Engineer: An arginine on one of the target's strands sits between two binder helices. The target is a type II toxin-antitoxin system RelE/ParE family toxin from Hyphomonas, possibly one domain of it.

Target sequence: MNVRISQQALSDLQAIYRQGVRQFGEQQATAYQQAMNEAFRFIAEFPNANRVRAEFAKPYRIHRHQAHLIFYRVEDDEVHITRIRHGREDWNPNG

Starting minibinder, 94 residues: HESEEERRRKRRSFLFHAFQIMNNLISEAQYVGINNREFLEIKSIIFSEEDPLENYKKAFERLKKLKKRIKDEEVKDIIKDIMDVLKELIKIEQ

Modelled complex:
């Protein structure tokens, strides 16, 4: 299945990379980014492996990858990666 | 009709996903003050190669019991995710 990455998720990826460089250096940040691409490949191959969640206005799915949560939807036979957030971030709208 | 090679690749992919979820579970449990020793034991069971079908079923049942007594909603959510992956691993072995 084709994967589309939203502008917000692209910004999320850039922020994750920049933080990884600051904390661990370029080599480790690049390795983490490559591992994230493997997660996208899993989602593309098995888009229904993660359950649908309906807590917000549109249904979504979460793929857990190390310290991050990959938010996505399956629409029109495509995977749409919408956000990538750190599990420790306050992504719950009510905190 | 899945080939044997496709089935082996699917198994490896879902085991990698299970590994990521179990690490997340253990870290989150520690963060919120839940003893993560039993989760470490469950992780060891999942990745034991001796009898994978029975090990996935055993891990699933232990996680189900833990989910009932744990109150933290994020930890319970992670447990549900790993239980779903274990269901898929069980199907792959059957």
């Amino acid at each position: 299945m084709n994967v589309r990455i939203s502008q917000q998720a692209l910004s999320d990826l850039q922020a994750i990379y920049r933080q990884g460089v600051r904390q661990f250096g370029e080599q480790q940040a690049t390795a983490y980014q490559q591992a994230m691409n493997e997660a996208f490949r899993f989602i593309a191959e098995f888009p229904n492996a993660n359950r649908v969640r309906a807590e917000f206005a549109k249904p979504y799915r979460i793929h857990r990858h190390q310290a991050h949560l990959i938010f996505y939807r399956v629409e029109d036979d495509e995977v749409h990666i919408t956000r990538i957030r750190h599990g420790r971030e306050d992504w719950n709208p009510n905190g | 009709h899945e080939s044997e090679e496709e089935r082996r690749r699917k198994r490896r992919s879902f085991l990698f996903h299970a590994f990521q979820i179990m690490n997340n579970l253990i870290s989150e449990a520690q963060y919120v003050g839940i003893n993560n020793r039993e989760f470490l034991e469950i992780k060891s069971i999942i990745f034991s190669e001796e009898d994978p079908l029975e090990n996935y079923k055993k891990a699933f049942e232990r996680l189900k019991k833990l989910k009932k007594r744990i109150k933290d909603e994020e930890v319970k959510d992670i447990i549900k995710d790993i239980m779903d992956v274990l269901k898929e691993l069980i199907k792959i072995e059957q």

Analyst: That is the target's Arg64, facing binder helices 1 and 4. All structures here, and all judgments about binding, are computed rather than measured. Each variant carries binder mutations and is compared with the reference, the best design so far.

Engineer: Does aspartate 81 to asparagine leave binding better or worse?

Analyst: Far worse, by prediction, so the start remains the reference. Asp81, on helix 4, forms salt bridges with the target's Arg51, Arg53 and Arg64. Asparagine has a similar shape but no charge, and the variant has no reliable placement, suggesting that this arginine cluster needs a negative partner.

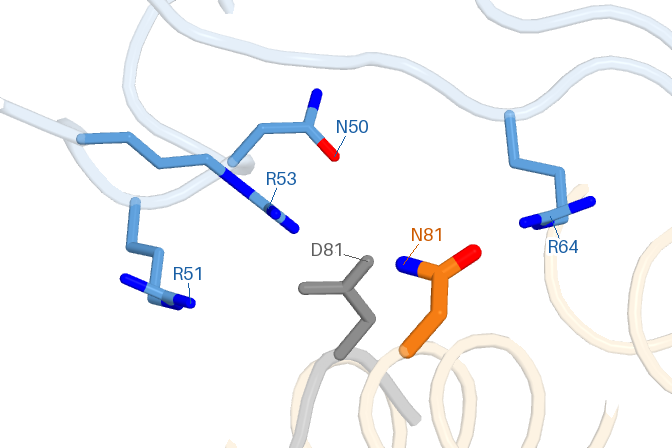
Aspartate 81 to asparagine, with the old side chain gray, the new one orange, and target Asn50, Arg51, Arg53 and Arg64 blue. Dashes in these pictures mark polar contacts in a single prediction; some don't hold up in repeat predictions, and the text doesn't count them.

Engineer: What is expected from glutamate 28 to alanine with aspartate 84 to serine?

Analyst: Probably improved binding, and this becomes the reference. Glu28 on helix 1 and Asp84 on helix 4 give up salt bridges to target Arg88 and Arg51, respectively, and their replacements only graze the surface. The binder's Asn24 trades its hydrogen bond to target Arg64 for packing, and its Glu74 loses a bridge there. The charge of binder Lys80 no longer lies near target Arg51, which may ease repulsion, but neither mutation can be credited alone.

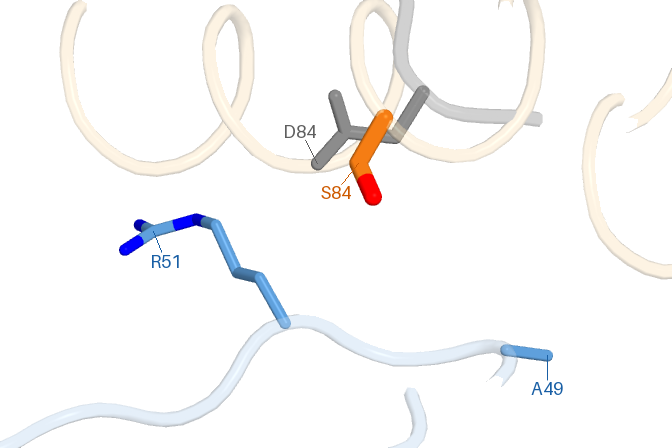
Aspartate 84 to serine, with target Ala49 and Arg51.

Engineer: Does asparagine 24 to methionine reduce binding?

Analyst: No, predicted binding increases, and methionine is carried forward. On helix 1, Asn24 rests against target Arg64 and hydrogen-bonds to the backbone of target Gln66. Methionine loses that bond but lies against both Arg64 and the target's Leu69. Its flexible, nonpolar chain probably suits the leucine and the arginine's hydrocarbon stem.

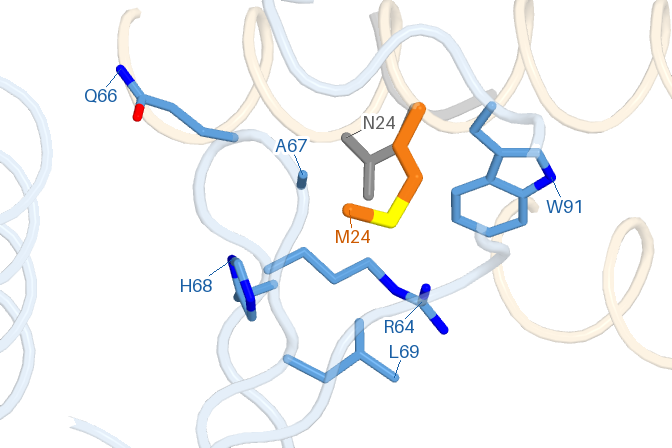
Asparagine 24 to methionine, with target Arg64, Gln66 and Leu69.

Engineer: Would aspartate 81 to asparagine with valine 85 to alanine be preferred?

Analyst: No, the reference is predicted to bind far better, and the variant finds no convincing pose. Val85, on helix 4, only brushes target Ala49. Neutralizing Asp81 is already damaging alone, so it could account for this result.

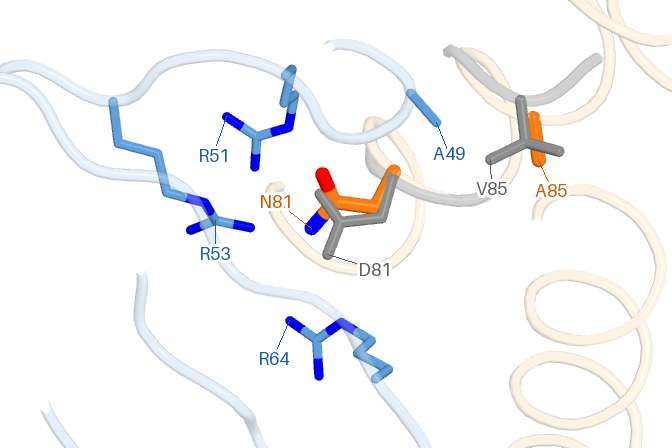
Aspartate 81 to asparagine and valine 85 to alanine, overlaid on the earlier pose, with target Ala49, Arg51, Arg53 and Arg64.

Engineer: Is binding better or worse with phenylalanine 16 to aspartate, glutamine 20 to phenylalanine and aspartate 81 to tyrosine?

Analyst: Much worse, as modelled, with no dependable complex. In the reference's helix 1, Phe16 leans on target His65, and Gln20 hydrogen-bonds to the backbone of target Gln66. Both change character, while a bulky neutral ring replaces the acid facing the arginines. That lost charge is a likely cause, though the effects cannot be separated.

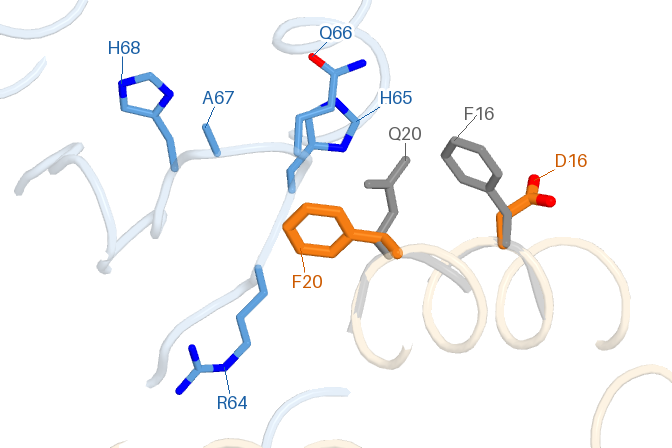
Glutamine 20 to phenylalanine and phenylalanine 16 to aspartate, overlaid on the earlier pose, with target His65 and Gln66.

Engineer: What should I expect from glutamate 74 to aspartate plus aspartate 81 to asparagine?

Analyst: Probably greatly diminished binding, with the binder's placement uncertain. In this reference, Glu74 on helix 4 pairs with target Arg88 and touches target Trp91. Aspartate keeps that charge with less reach, but the asparagine at 81 may explain the drop by itself.

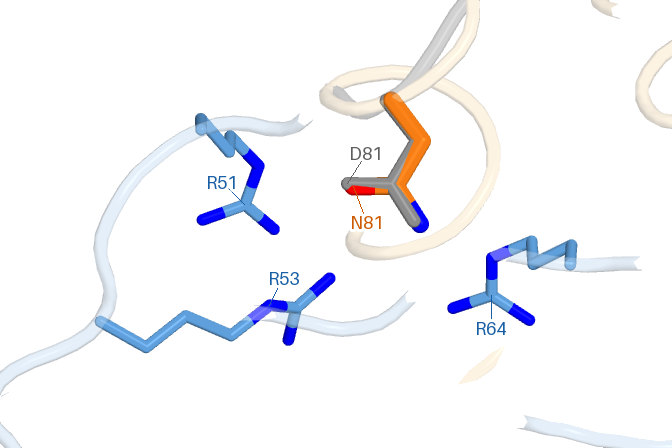
Aspartate 81 to asparagine, overlaid on the earlier pose, with target Arg51, Arg53 and Arg64.

Engineer: Do histidine 17 to phenylalanine, aspartate 72 to leucine and aspartate 77 to asparagine reduce binding?

Analyst: Yes, predicted binding falls sharply, and no trustworthy pose emerges. His17, on helix 1, sits against the target's Phe42 and His63 and hydrogen-bonds to its Asn50. Asp72, in a binder loop, pairs with target Arg88, while Asp77 on helix 4 bridges the arginine cluster. The mutations remove a hydrogen-bonding ring and both charges, and any of those losses could matter.

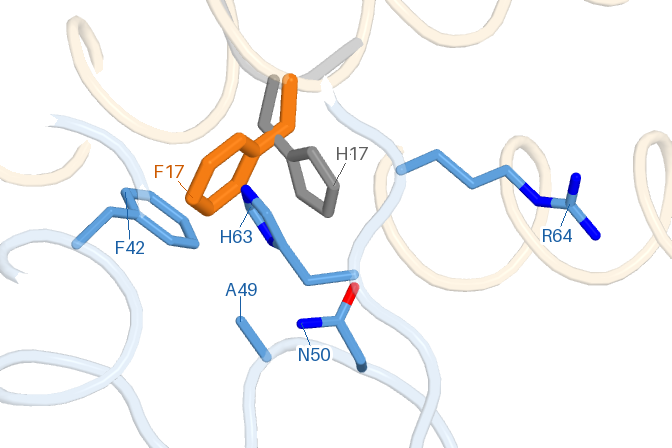
Histidine 17 to phenylalanine, overlaid on the earlier pose, with target Phe42, Asn50 and His63.

Engineer: Would phenylalanine 14 to tyrosine be preferred over the reference?

Analyst: No, the reference is computed to bind better. Either ring on helix 1 contacts the target's Phe42, Phe46 and Ala49. Elsewhere, binder Ser13 gains contact with target Phe46, but the binder's Gln20 and Asp77 lose hydrogen bonds, and its Met24 leaves target Leu69. The added hydroxyl may sit poorly in this nonpolar patch and nudge the interface.

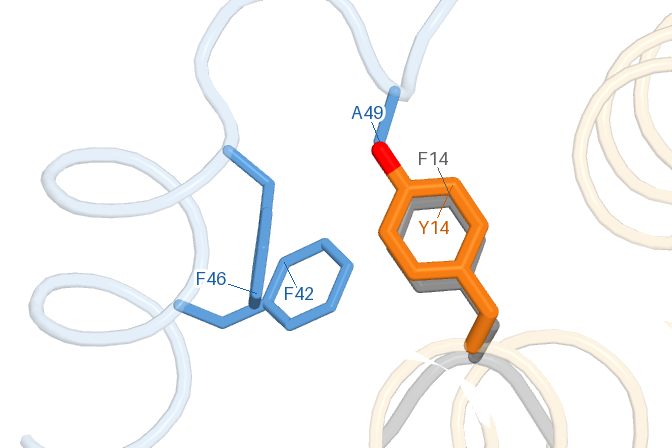
Phenylalanine 14 to tyrosine, with target Phe42, Phe46 and Ala49.

Engineer: Tell me whether phenylalanine 16 to glutamate with aspartate 81 to serine binds better or worse.

Analyst: Far worse in the prediction, which cannot place the binder reliably. Glutamate replaces the ring against target His65, and serine is short and neutral where Asp81 bridges the arginines. An acid added on helix 1 apparently cannot make up for one removed from helix 4.

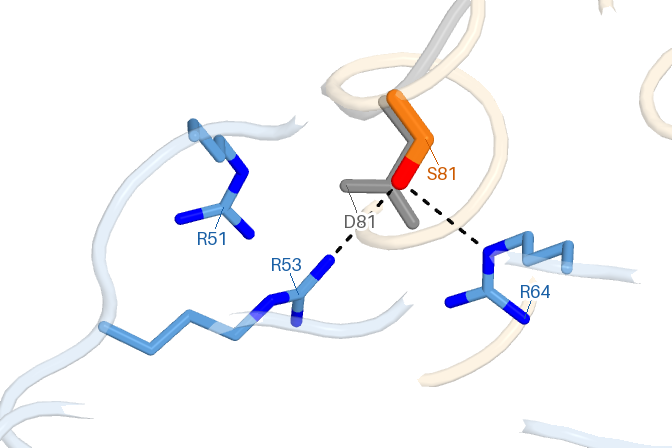
Aspartate 81 to serine, with target Arg51, Arg53 and Arg64.

Engineer: What is the expected outcome of glutamate 74 to aspartate, lysine 80 to serine and aspartate 81 to glutamate?

Analyst: Probably much weaker binding, without a settled pose. The acid facing target Arg88 shortens, the helix 4 lysine lying along target Arg51 goes, and position 81 stays negative but lengthens. The cluster may require aspartate's exact reach, although the accompanying mutations leave that unproven.

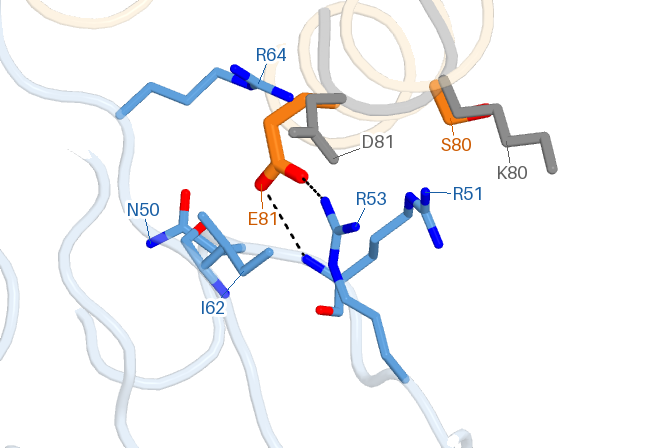
Aspartate 81 to glutamate and lysine 80 to serine, with target Arg51, Arg53 and Arg64.

Engineer: Does combining isoleucine 21 to leucine, alanine 28 to asparagine and aspartate 77 to glutamate reduce binding?

Analyst: Yes, modelled binding declines. Position 21, on helix 1, still touches target Arg64, and Asn28 exchanges alanine's contact with target Trp91 for hydrogen bonds to target Arg88 and Glu89. Glu77 keeps the bridges to target Arg51 and Arg53, but loses Arg64 and approaches the target's negative Glu55. Binder Phe14 and Gln20 also part from target Phe42 and Gln66, respectively. These costs seem to outweigh the new bonds.

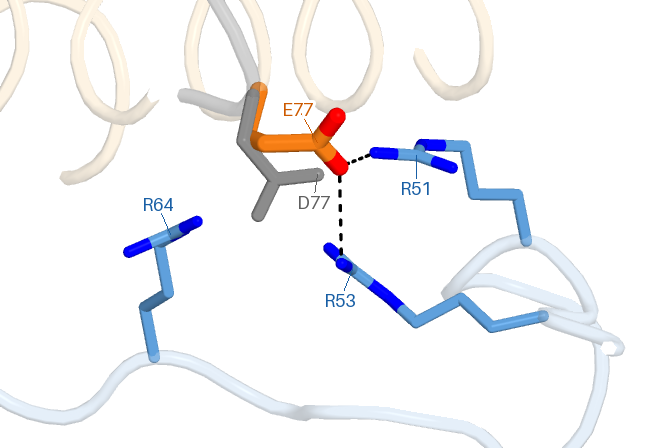
Aspartate 77 to glutamate, with target Arg51, Arg53 and Arg64.

Engineer: Would aspartate 81 to proline be preferred for engaging the target?

Analyst: No, predictions strongly favor the reference and give the variant no clear binding mode. Proline cannot form Asp81's salt bridges, and it may also distort helix 4.

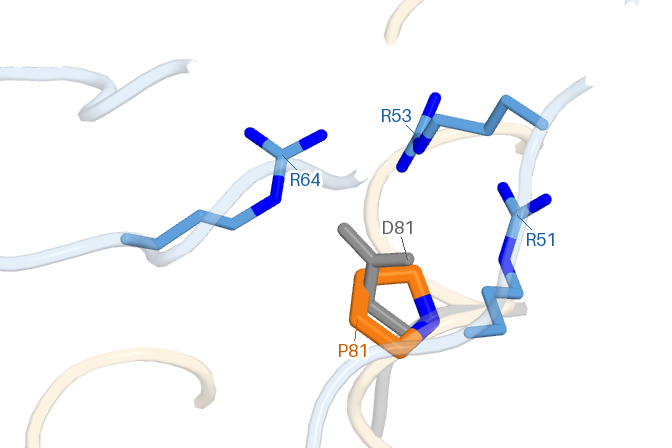
Aspartate 81 to proline, overlaid on the earlier pose, with target Arg51, Arg53 and Arg64.

Engineer: With aspartate 72 to tryptophan, does the binder hold the target more or less tightly?

Analyst: Far less tightly, as computed, and the pose is unresolved. The binder loop loses its salt bridge to target Arg88 and takes on a large aromatic group. Either the missing charge or the added bulk could be responsible.

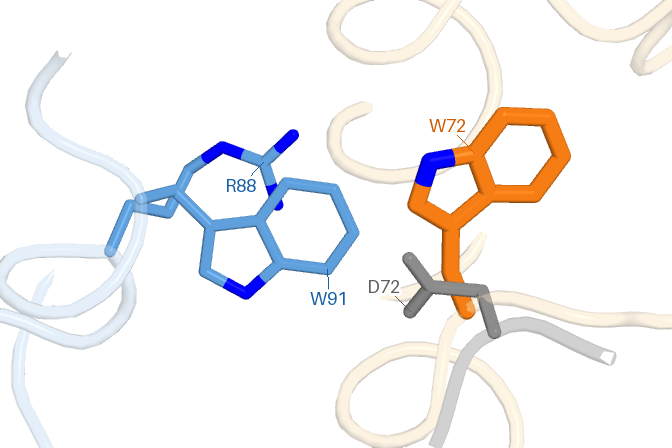
Aspartate 72 to tryptophan, with target Arg88 and Trp91.

Engineer: What is expected from arginine 9 to glutamate, phenylalanine 16 to leucine and isoleucine 21 to valine?

Analyst: Probably a large loss of binding, with no credible arrangement of the complex. Arg9, on helix 1, pairs with target Glu45, so reversing its charge may create repulsion. The other mutations shrink side chains resting on target His65 and Arg64, and could contribute too.

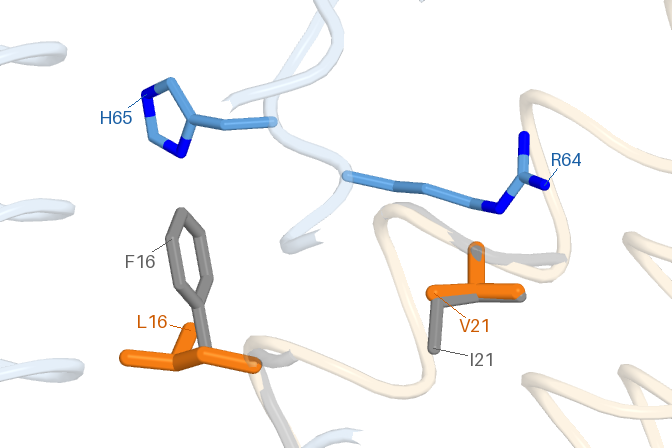
Isoleucine 21 to valine and phenylalanine 16 to leucine, overlaid on the earlier pose, with target Arg64 and His65.

Engineer: Does asparagine 23 to tyrosine reduce binding?

Analyst: Yes, the predicted reduction is large, and the binder's position becomes uncertain. Asn23, on helix 1, has no consistent contact with the target, so the contacts do not explain this result.

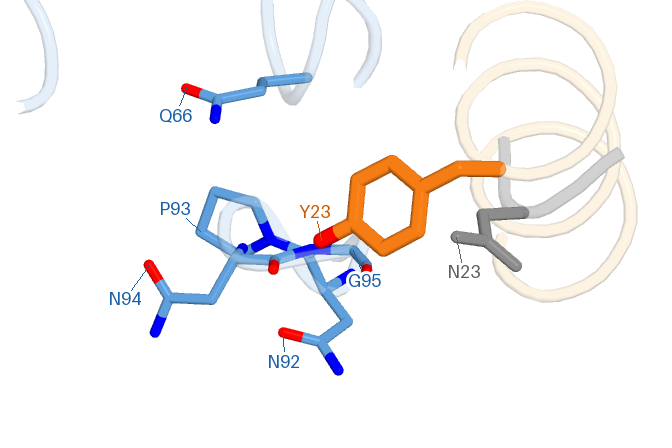
Asparagine 23 to tyrosine, overlaid on the earlier pose, with target Gln66, Asn92, Pro93 and Asn94.

Engineer: Would a variant with phenylalanine 14 to leucine, histidine 17 to tyrosine and lysine 80 to leucine be preferred?

Analyst: Yes, it is predicted to bind better and becomes the reference. Leu14 keeps contact with target Phe42 and Phe46, though not Ala49. Tyr17 retains histidine's contacts, adds packing against target Asn50 and Arg64, and gains hydrogen bonds to target His63 and the Arg64 backbone. Leu80 lies along target Arg51 without lysine's positive charge.

The pose shifts too. Binder Ser84 now hydrogen-bonds to the target backbone at Ala49 and Arg51, while binder Gln20 and Ile21 leave target Gln66 and Arg64. Tyrosine's longer reach plausibly helps, but no variant isolates it.

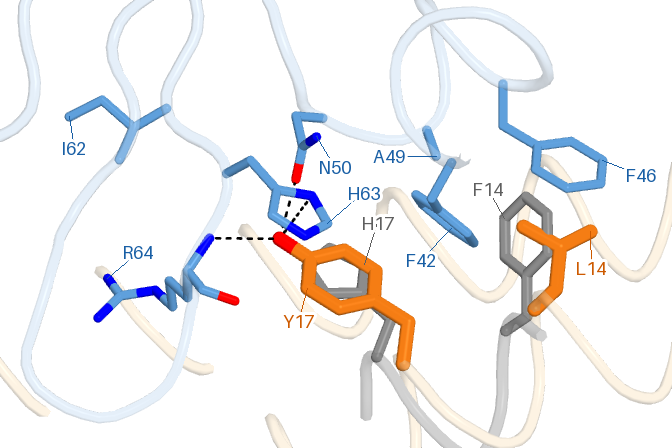
Histidine 17 to tyrosine and phenylalanine 14 to leucine, with target Phe42, Phe46, Asn50, His63 and Arg64.

Engineer: Is binding better or worse with glutamate 5 to lysine, serine 13 to leucine and aspartate 77 to serine?

Analyst: Far worse by prediction, with no well-defined pose, so the reference stands. On helix 1, Glu5 makes no lasting target contact, while Ser13 sits against target Phe42 and Phe46, where leucine might crowd. Serine at 77 removes a charge from the arginine cluster's partners, another plausible cause.

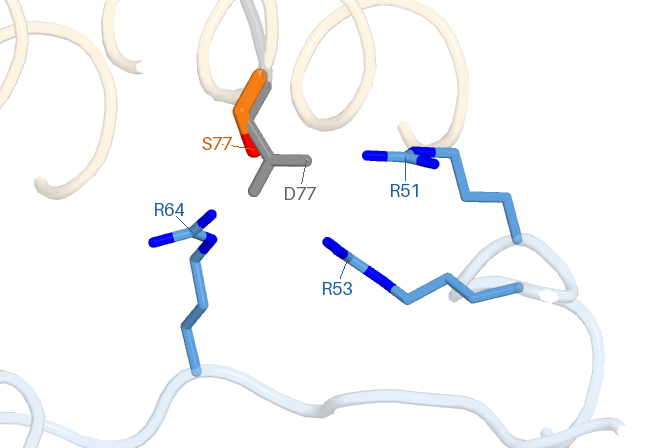
Aspartate 77 to serine, overlaid on the earlier pose, with target Arg51, Arg53 and Arg64.

Engineer: Which design is best overall?

Analyst: The one carrying Leu14, Tyr17, Met24, Ala28, Leu80 and Ser84. It is predicted to bind far better than the start, with a confidently modelled interface.

Its sequence: HESEEERRRKRRSLLFYAFQIMNMLISAAQYVGINNREFLEIKSIIFSEEDPLENYKKAFERLKKLKKRIKDEEVKDIILDIMSVLKELIKIEQ

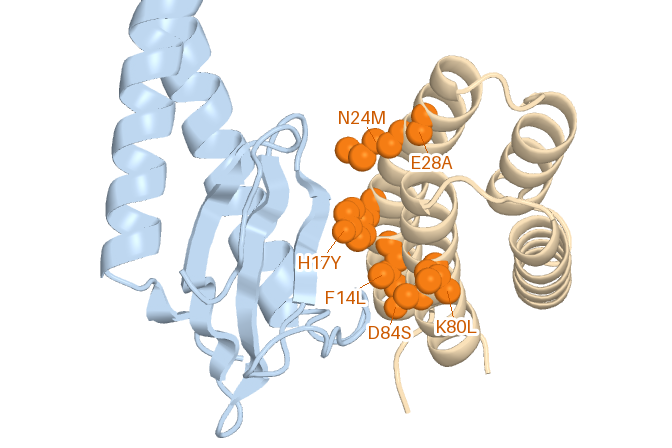
The whole final complex, with the target pale blue, the binder pale orange and side chains that differ from the start as orange spheres.

Engineer: What does this target want from a binder?

Analyst: The predictions favor aspartates at binder positions 77 and 81, facing the target's Arg51, Arg53 and Arg64. The evidence is firmest for Asp81, since Asp77 changes only alongside other mutations. Nearby, they favor neutral residues, with binder Leu80 for packing and Ser84 for bonding to the target backbone.

On helix 1, they favor a nonpolar side chain at 14 against target Phe42 and Phe46, a hydrogen-bonding ring at 17, and methionine at 24 along target Arg64. Of the adopted mutations, only that methionine is tested alone. The best design also keeps a small Ser13, and Arg9 opposite target Glu45.

The predictions argue against tyrosine at binder position 14 or 23, tryptophan at 72 and, above all, neutralizing the aspartates that meet the arginine cluster. Lengthening them also looks unfavorable.